The target is a carrier domain-containing protein from Bacteroidota.

Target sequence: MEQVKDKQFLLDYIKTEFLSNTEIEGFNEDTPLVSSRIMDSISTIQLVDFIEKEFEVEFFHHEVDQENLDSVNLMWEFIKSKKQ

Starting binder: SETLREILDEAIRNAGDPRIVLKLIKKFFRLAKREYNRAKREGSRALERLLRELEKVKVKIEKVIKKVTSQEIKKAFKFLLSIVEEFIELINQ

Predicted structure:
């Protein structure tokens, strides 16, 4: 079955890959991930690689920061901005 | 086969290109992860060798950060430094 690559797809990936072994309740698209230290730098570069591949966008190195990556909503806004 | 040191050296040479630097950070990460997983399977001597390599790379990244004036380039190498530090922590656990 073909998978739609929307905000929910990104949310589900993060939950599965980075949060499956954590005690986080109420994870949603606004949950802080980087500033909360839920995601470290290793997780962050893995996530960037996933986003670039699955959504066909490219980061510049300075765009890999909390401003773009601290929540699924922020990530989604970044992805939309790169596709314009 | 390319080494972590060689990837870092290439990133330093290309520090002015924001797209190339991130690609090299990703390449560095992929190699470091592969080497870490391999060293875990092989045992403590392999982990110690990888740790020594990572410590040398860490020192070089720290020197680059001190010399760079561009905040954007500095941010990129600080991100790479944090990845290296996290692998060092994983080995030392």

Every complex described here is a computer model, and every binding outcome is a prediction drawn from it, not a measurement.

## Round 1: Position 90

With isoleucine in place of the binder's Leu90, predicted binding is unchanged. Both side chains only graze the target's Ile42, so exchanging one hydrophobic isomer for another at this edge probably matters little. The starting design remains the reference, the design on which replacements are made and against which they are judged.

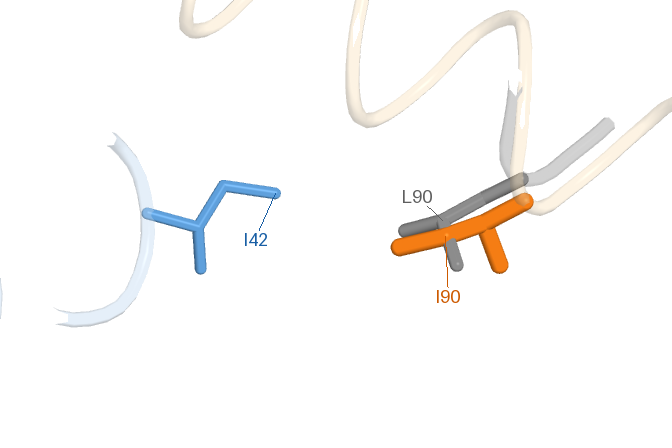
Isoleucine (orange) in place of Leu90 (gray), with the target's Ile42 (blue). In every panel, a dashed line is a polar contact in that particular model; the description keeps to bonds found in a majority of the models.

## Round 2: Positions 19 and 86

Tryptophan in place of Arg19, together with alanine in place of Glu86, ranks far worse. Tryptophan keeps contact with the target's Glu58 and Phe60 but cannot form arginine's salt bridge to Glu58. Glu86 hydrogen-bonds to the target's Ser41 and to the backbone of Ser41 and Ile42, whereas alanine merely rests on Ile42. The binder's Ile83 also loses the target's Ile45. Either replacement could be responsible.

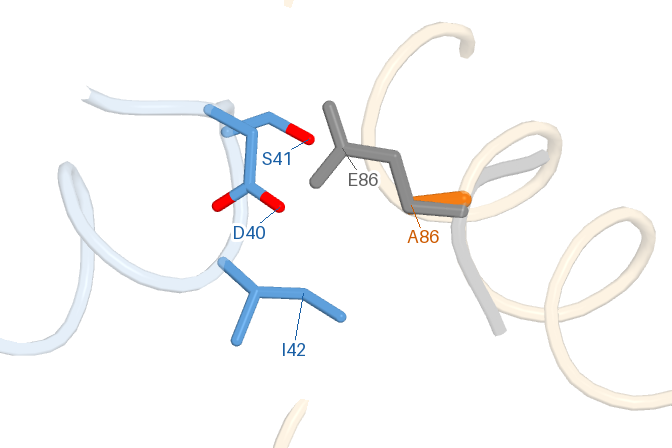
Alanine in place of Glu86, with the target's Asp40, Ser41 and Ile42.

## Round 3: Position 18

Alanine in place of Pro18 performs about the same in silico. It still touches the target's Phe60, but gives up proline's packing and backbone hydrogen bond with His61. The binder's Glu72 compensates perhaps, trading its own bond to the target's His61 for one to His62 while packing against His61. The reference keeps proline.

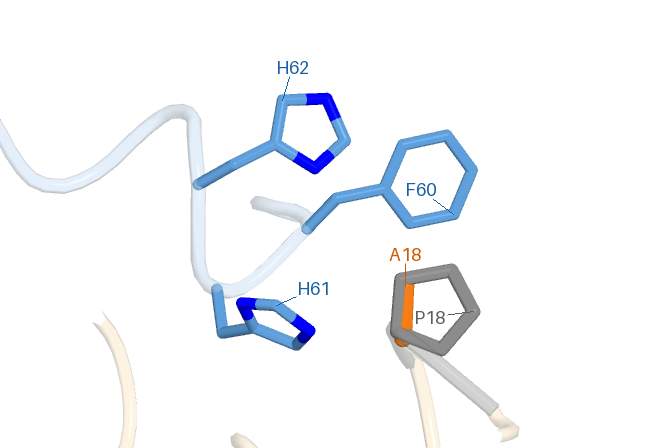
Alanine in place of Pro18, with the target's Phe60, His61 and His62.

## Round 4: Position 86

When histidine stands in place of Glu86, predicted binding is sharply reduced. Histidine touches the target's Ile42 but makes none of glutamate's hydrogen bonds, and the binder's Ile83 and Phe87 lose contacts too. The target's Ser41 and Ile42 begin a helix, where exposed backbone NH groups welcome a carboxylate. That probably outweighs any repulsion between Glu86 and the target's nearby Asp40.

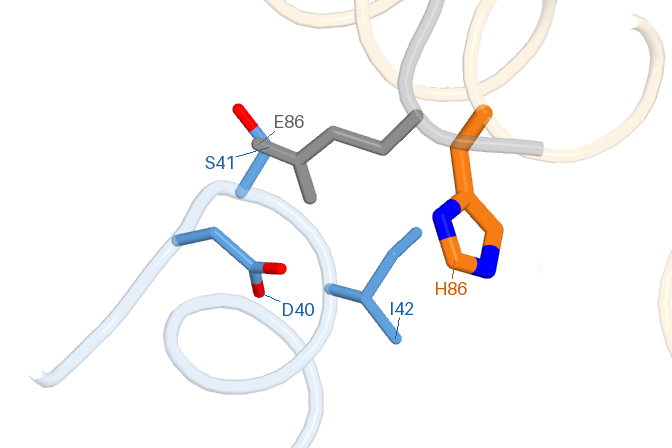
Histidine in place of Glu86, with the target's Asp40, Ser41 and Ile42.

## Round 5: Positions 29 and 72

A design with histidine in place of Phe29 and arginine in place of Glu72 outperforms the reference in silico. The contacts do not explain why. Phenylalanine lies against the target's Ile42, Ile45 and Gln46, while histidine reaches only Ile45. Arginine still packs on the target's His62, without the earlier backbone hydrogen bond to His61. A positive charge may suit this acidic target, but neither replacement is tested alone. Both enter the new reference.

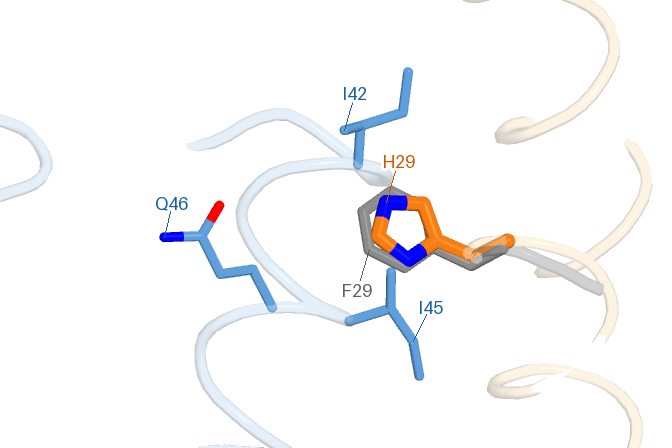
Histidine in place of Phe29, with the target's Ile42, Ile45 and Gln46.

## Round 6: Positions 22 and 72

Phenylalanine in place of Leu22 and alanine in place of Arg72 together rank worse. The ring keeps leucine's contacts with the target's His61 and Val64 but exchanges Phe59 for Ile45, and alanine no longer reaches His62. The binder's Pro18 and Val21 also lose contacts with the target's Phe60 and His61. The larger ring may nudge this patch apart, although the missing arginine could matter as much.

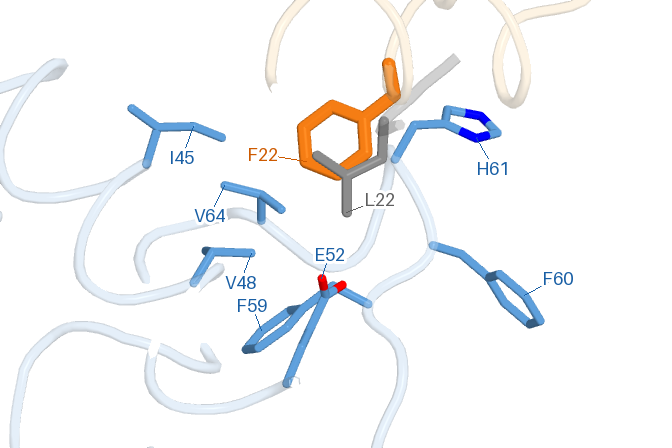
Phenylalanine in place of Leu22, with the target's Ile45, Val48, Glu52, Phe59, Phe60, His61 and Val64.

## Round 7: Positions 26 and 83

With histidine in place of Lys26 and leucine in place of Ile83, the design badly underperforms in silico. It has no reliable modeled position on the target, so only the old contacts offer clues. Lys26 forms salt bridges with the target's Asp49 and Glu52, which a shorter, mostly neutral histidine would struggle to keep. Ile83 fits against the target's Ser41 and Ile45, where leucine's different branching may also count.

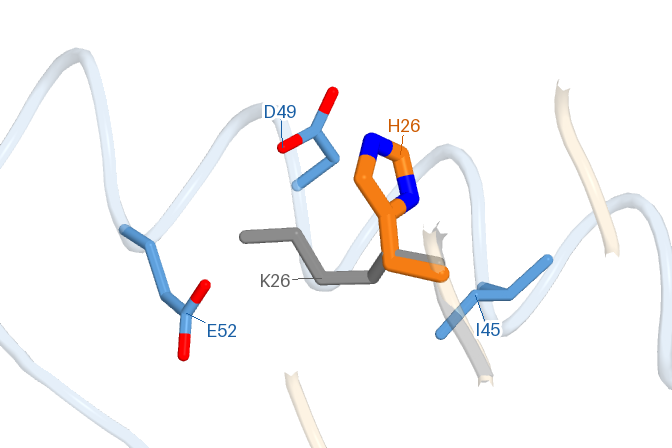
Histidine in place of Lys26, overlaid on the reference's pose, with the target's Ile45, Asp49 and Glu52.

## Round 8: Positions 76 and 83

Leucine in place of Ala76, paired with tyrosine in place of Ile83, greatly reduces predicted binding. The model cannot settle on an arrangement for the complex. In the reference, Ala76 sits against the target's His61, and Ile83 against its Ser41 and Ile45. Both replacements add bulk where the surfaces already meet, so crowding is a plausible cause.

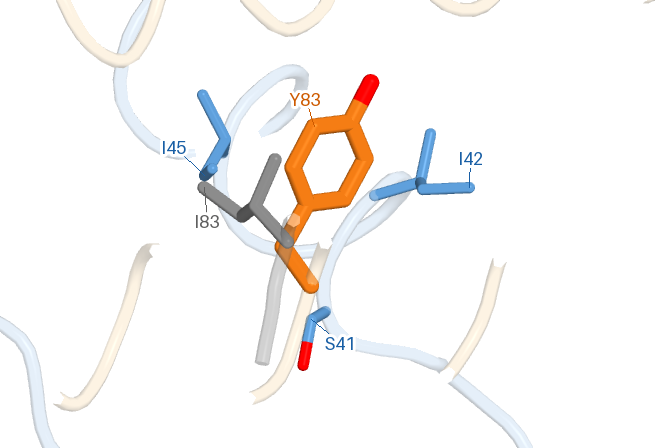
Tyrosine in place of Ile83, with the target's Ser41, Ile42 and Ile45.

## Round 9: Position 19

Glutamine in place of Arg19 leaves the ranking essentially level. A hydrogen bond to the target's Glu58 succeeds the salt bridge, and the packing on Phe60 survives. A neutral polar side chain therefore seems sufficient here, but it brings no gain, and the reference keeps arginine.

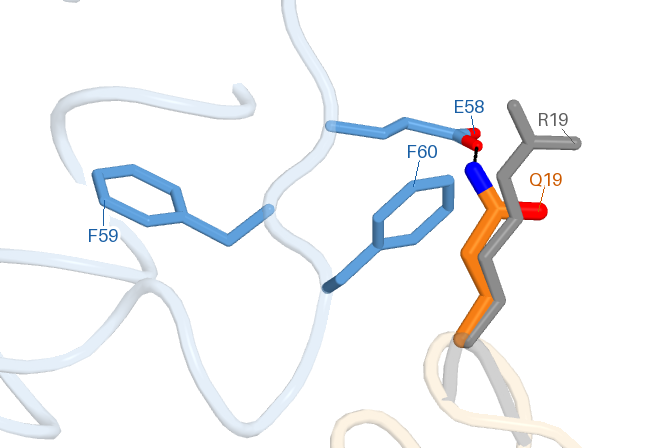
Glutamine in place of Arg19, with the target's Glu58, Phe59 and Phe60.

## Round 10: Positions 75 and 86

The combination of arginine in place of Lys75 and glycine in place of Glu86 ranks much worse. Lysine forms a salt bridge with the target's Asp65 and a hydrogen bond to the backbone of His62, while arginine, despite the same charge, only brushes His62. Glycine forfeits the hydrogen bonds at the target's Ser41 and Ile42, and tends to destabilize helices. The result echoes round 4, though both replacements may contribute.

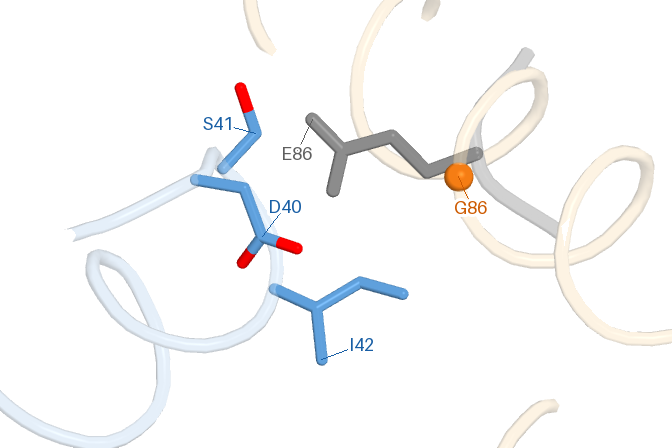
Glycine in place of Glu86, with the target's Asp40, Ser41 and Ile42.

## Round 11: Position 76

For valine in place of Ala76, predicted binding is reduced. Valine still meets the target's His61, but the neighboring binder residue Lys75 loses its packing and hydrogen bond with the target's His62. The space appears to suit a methyl group better than a branched side chain, consistent with round 8.

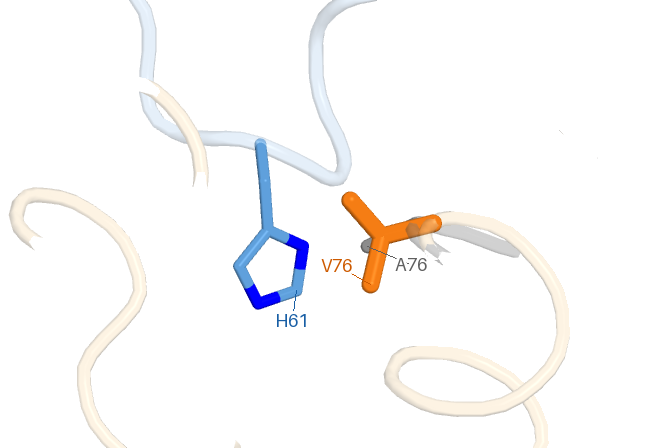
Valine in place of Ala76, with the target's His61.

## Round 12: Positions 18 and 21

Placed together, phenylalanine in place of Pro18 and asparagine in place of Val21 underperform by a wide margin in silico. Phenylalanine finds no lasting contact where proline engages the target's Phe60 and His61. Asparagine hardly reaches His61, against which valine packs. Since alanine is tolerated at position 18, the trouble may be the ring's bulk, the polar group at 21, or both.

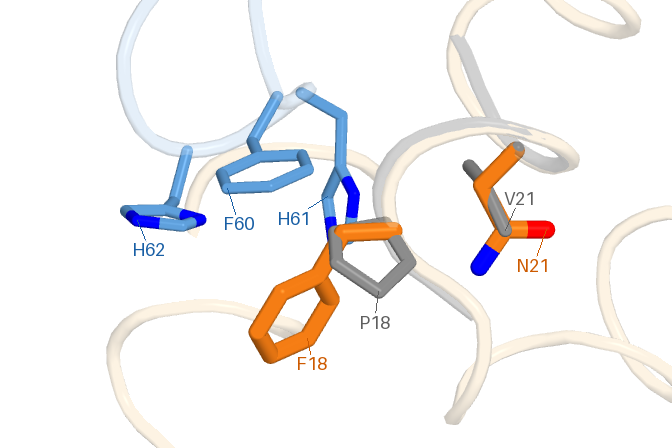
Phenylalanine in place of Pro18 and asparagine in place of Val21, with the target's Phe60, His61 and His62.

## Round 13: Positions 25 and 87

Lysine in place of Ile25, with tyrosine in place of Phe87, ranks far below the reference. No dependable pose emerges. The original side chains cover hydrophobic target residues, Ile25 lying on Ile45 and Phe87 on Ile42. Burying a charge or a hydroxyl there would probably be costly, with no evident partner to make up for lost water.

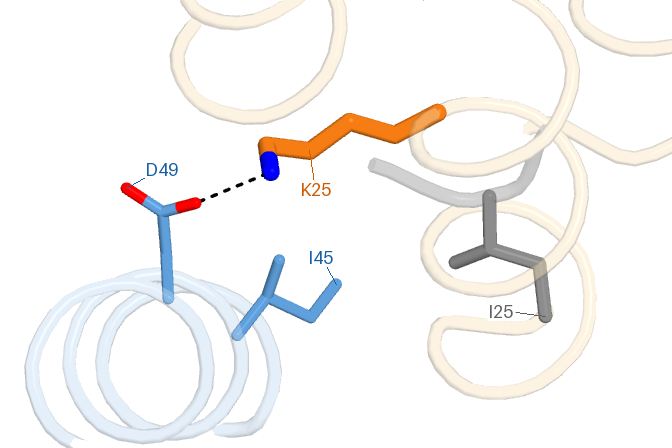
Lysine in place of Ile25, with the target's Ile45 and Asp49.

## Round 14: Position 29

With tryptophan in place of His29, predicted binding is improved. Histidine touches only the target's Ile45, whereas the broad indole ring extends across Ile45, Gln46 and Asp49. The binder's Arg72 also gains hydrogen bonds to the target's His61 and His62, although Lys75 stops packing on His62. Wider coverage of the target's helix is a likely reason for the gain, and this design becomes the reference.

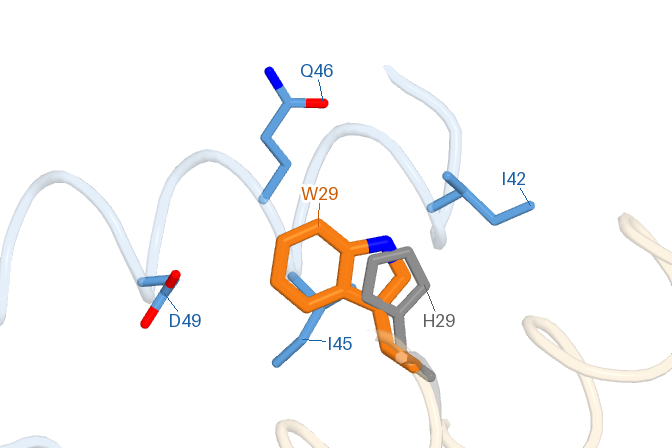
Tryptophan in place of His29, with the target's Ile42, Ile45, Gln46 and Asp49.

## Round 15: Positions 30 and 87

Leucine in place of Arg30 and histidine in place of Phe87 cause a steep fall in predicted binding. The binder's placement becomes uncertain. Leucine cannot reproduce arginine's salt bridge with the target's Asp49, and histidine offers the target's Ile42 a smaller, more polar ring. Their effects cannot be separated.

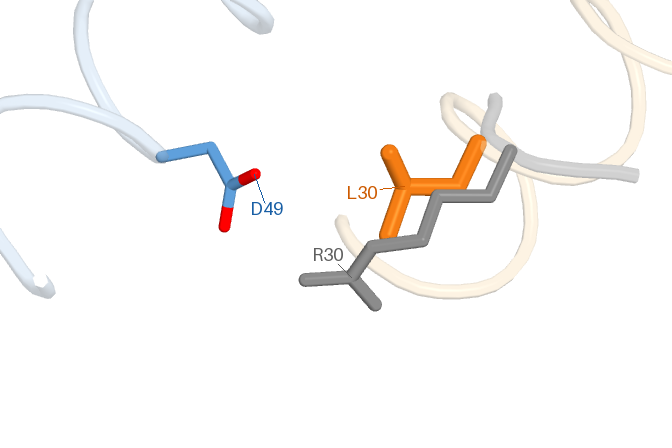
Leucine in place of Arg30, overlaid on the reference's pose, with the target's Asp49.

## Round 16: Positions 21 and 79

A variant carrying glutamate in place of Val21 and lysine in place of Phe79 ranks far worse. Its modeled pose is too doubtful to read. In the reference, Val21 rests on the target's His61, and Phe79 nestles among the target's Ser41, Thr44, Ile45 and Val64. Putting charges into this closely packed center probably disrupts it.

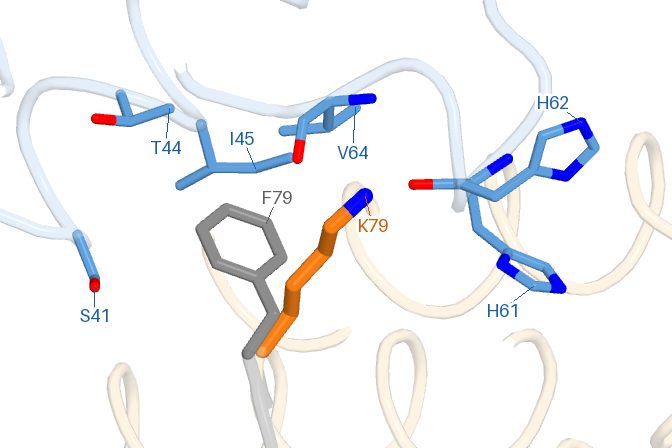
Lysine in place of Phe79, overlaid on the reference's pose, with the target's Ser41, Thr44, Ile45, His61, His62 and Val64.

## Round 17: Position 86

Leucine in place of Glu86 strongly underperforms in silico. It keeps no stable contact with the target, and the binder's Arg72 and Lys75 lose their hydrogen bonds to the target's His62. Leucine is close to glutamate in size but cannot accept hydrogen bonds. As with histidine, alanine and glycine, the missing carboxylate is the simplest explanation.

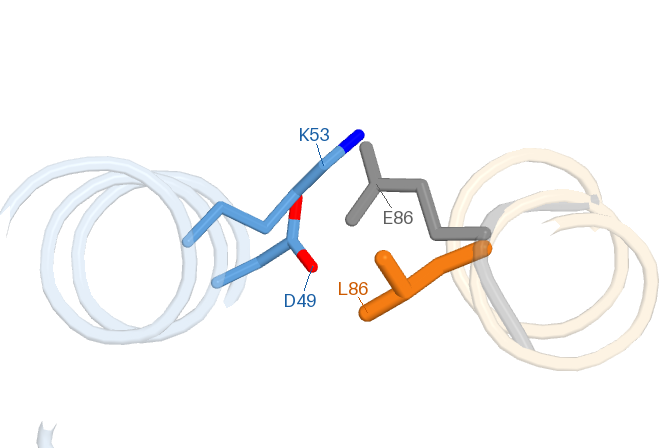
Leucine in place of Glu86, with the reference binder overlaid on the new pose and the target's Asp49 and Lys53 drawn.

## Round 18: Positions 23 and 87

With histidine in place of Lys23 and isoleucine in place of Phe87, the design ranks worse. Neither residue at position 23 holds a contact with the target, and isoleucine only skims the target's Ile42. The binder's Trp29 gains Ile42 but loses Asp49, while Arg72 and Lys75 each lose a hydrogen bond. The lost aromatic ring is the likelier cause, though it is not isolated.

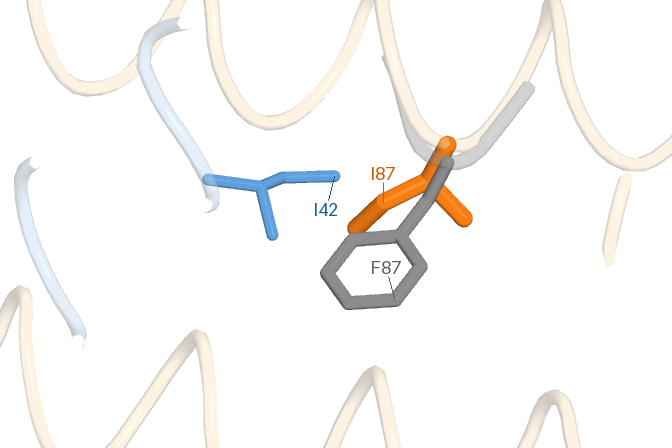
Isoleucine in place of Phe87, with the target's Ile42.

## The resulting design

The best design is the reference from round 14, with tryptophan in place of the original Phe29 and arginine in place of Glu72. It ranks far better than the start, and its interface is modeled with confidence.

Final binder: SETLREILDEAIRNAGDPRIVLKLIKKFWRLAKREYNRAKREGSRALERLLRELEKVKVKIEKVIKKVTSQRIKKAFKFLLSIVEEFIELINQ

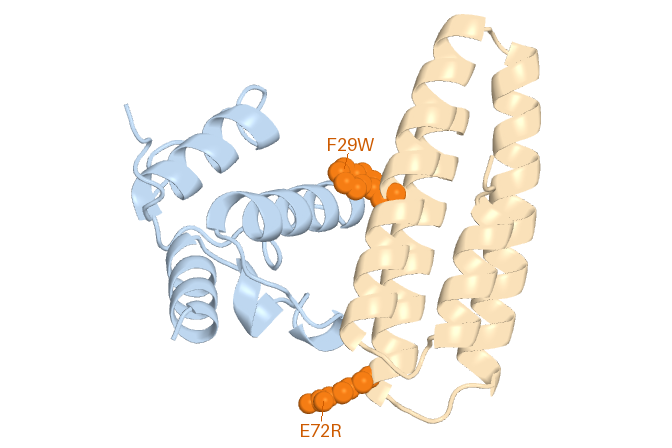
The final complex, with the target in pale blue, the binder in pale orange and the side chains that differ from the start as orange spheres.

## What the target wants

The predictions favor a hydrophobic center on the binder's second and fourth helices. Leu22, Ile25, Phe79, Ile83 and Phe87 cover the target's Ile42, Ile45 and Val64, and tryptophan at position 29 extends that cover along the target's helix. Around the target's His61 they favor compact residues, with proline or alanine at binder position 18, valine at 21 and alanine at 76.

The clearest polar preference is for the binder's Glu86, which hydrogen-bonds at the target's Ser41 and Ile42. The best design also sets Lys26 and Arg30 against the target's Asp49, with Lys26 reaching Glu52 as well, Lys75 against Asp65, and Arg72 beside His62. Evidence for these basic residues, as for much of the center, comes from paired replacements and is less certain. Binder position 19 accepts arginine or glutamine, and position 90 leucine or isoleucine.

The predictions argue against removing the carboxylate at 86, enlarging Ala76, placing charged or polar groups in the hydrophobic center, and giving up the salt bridges to the target's Asp49.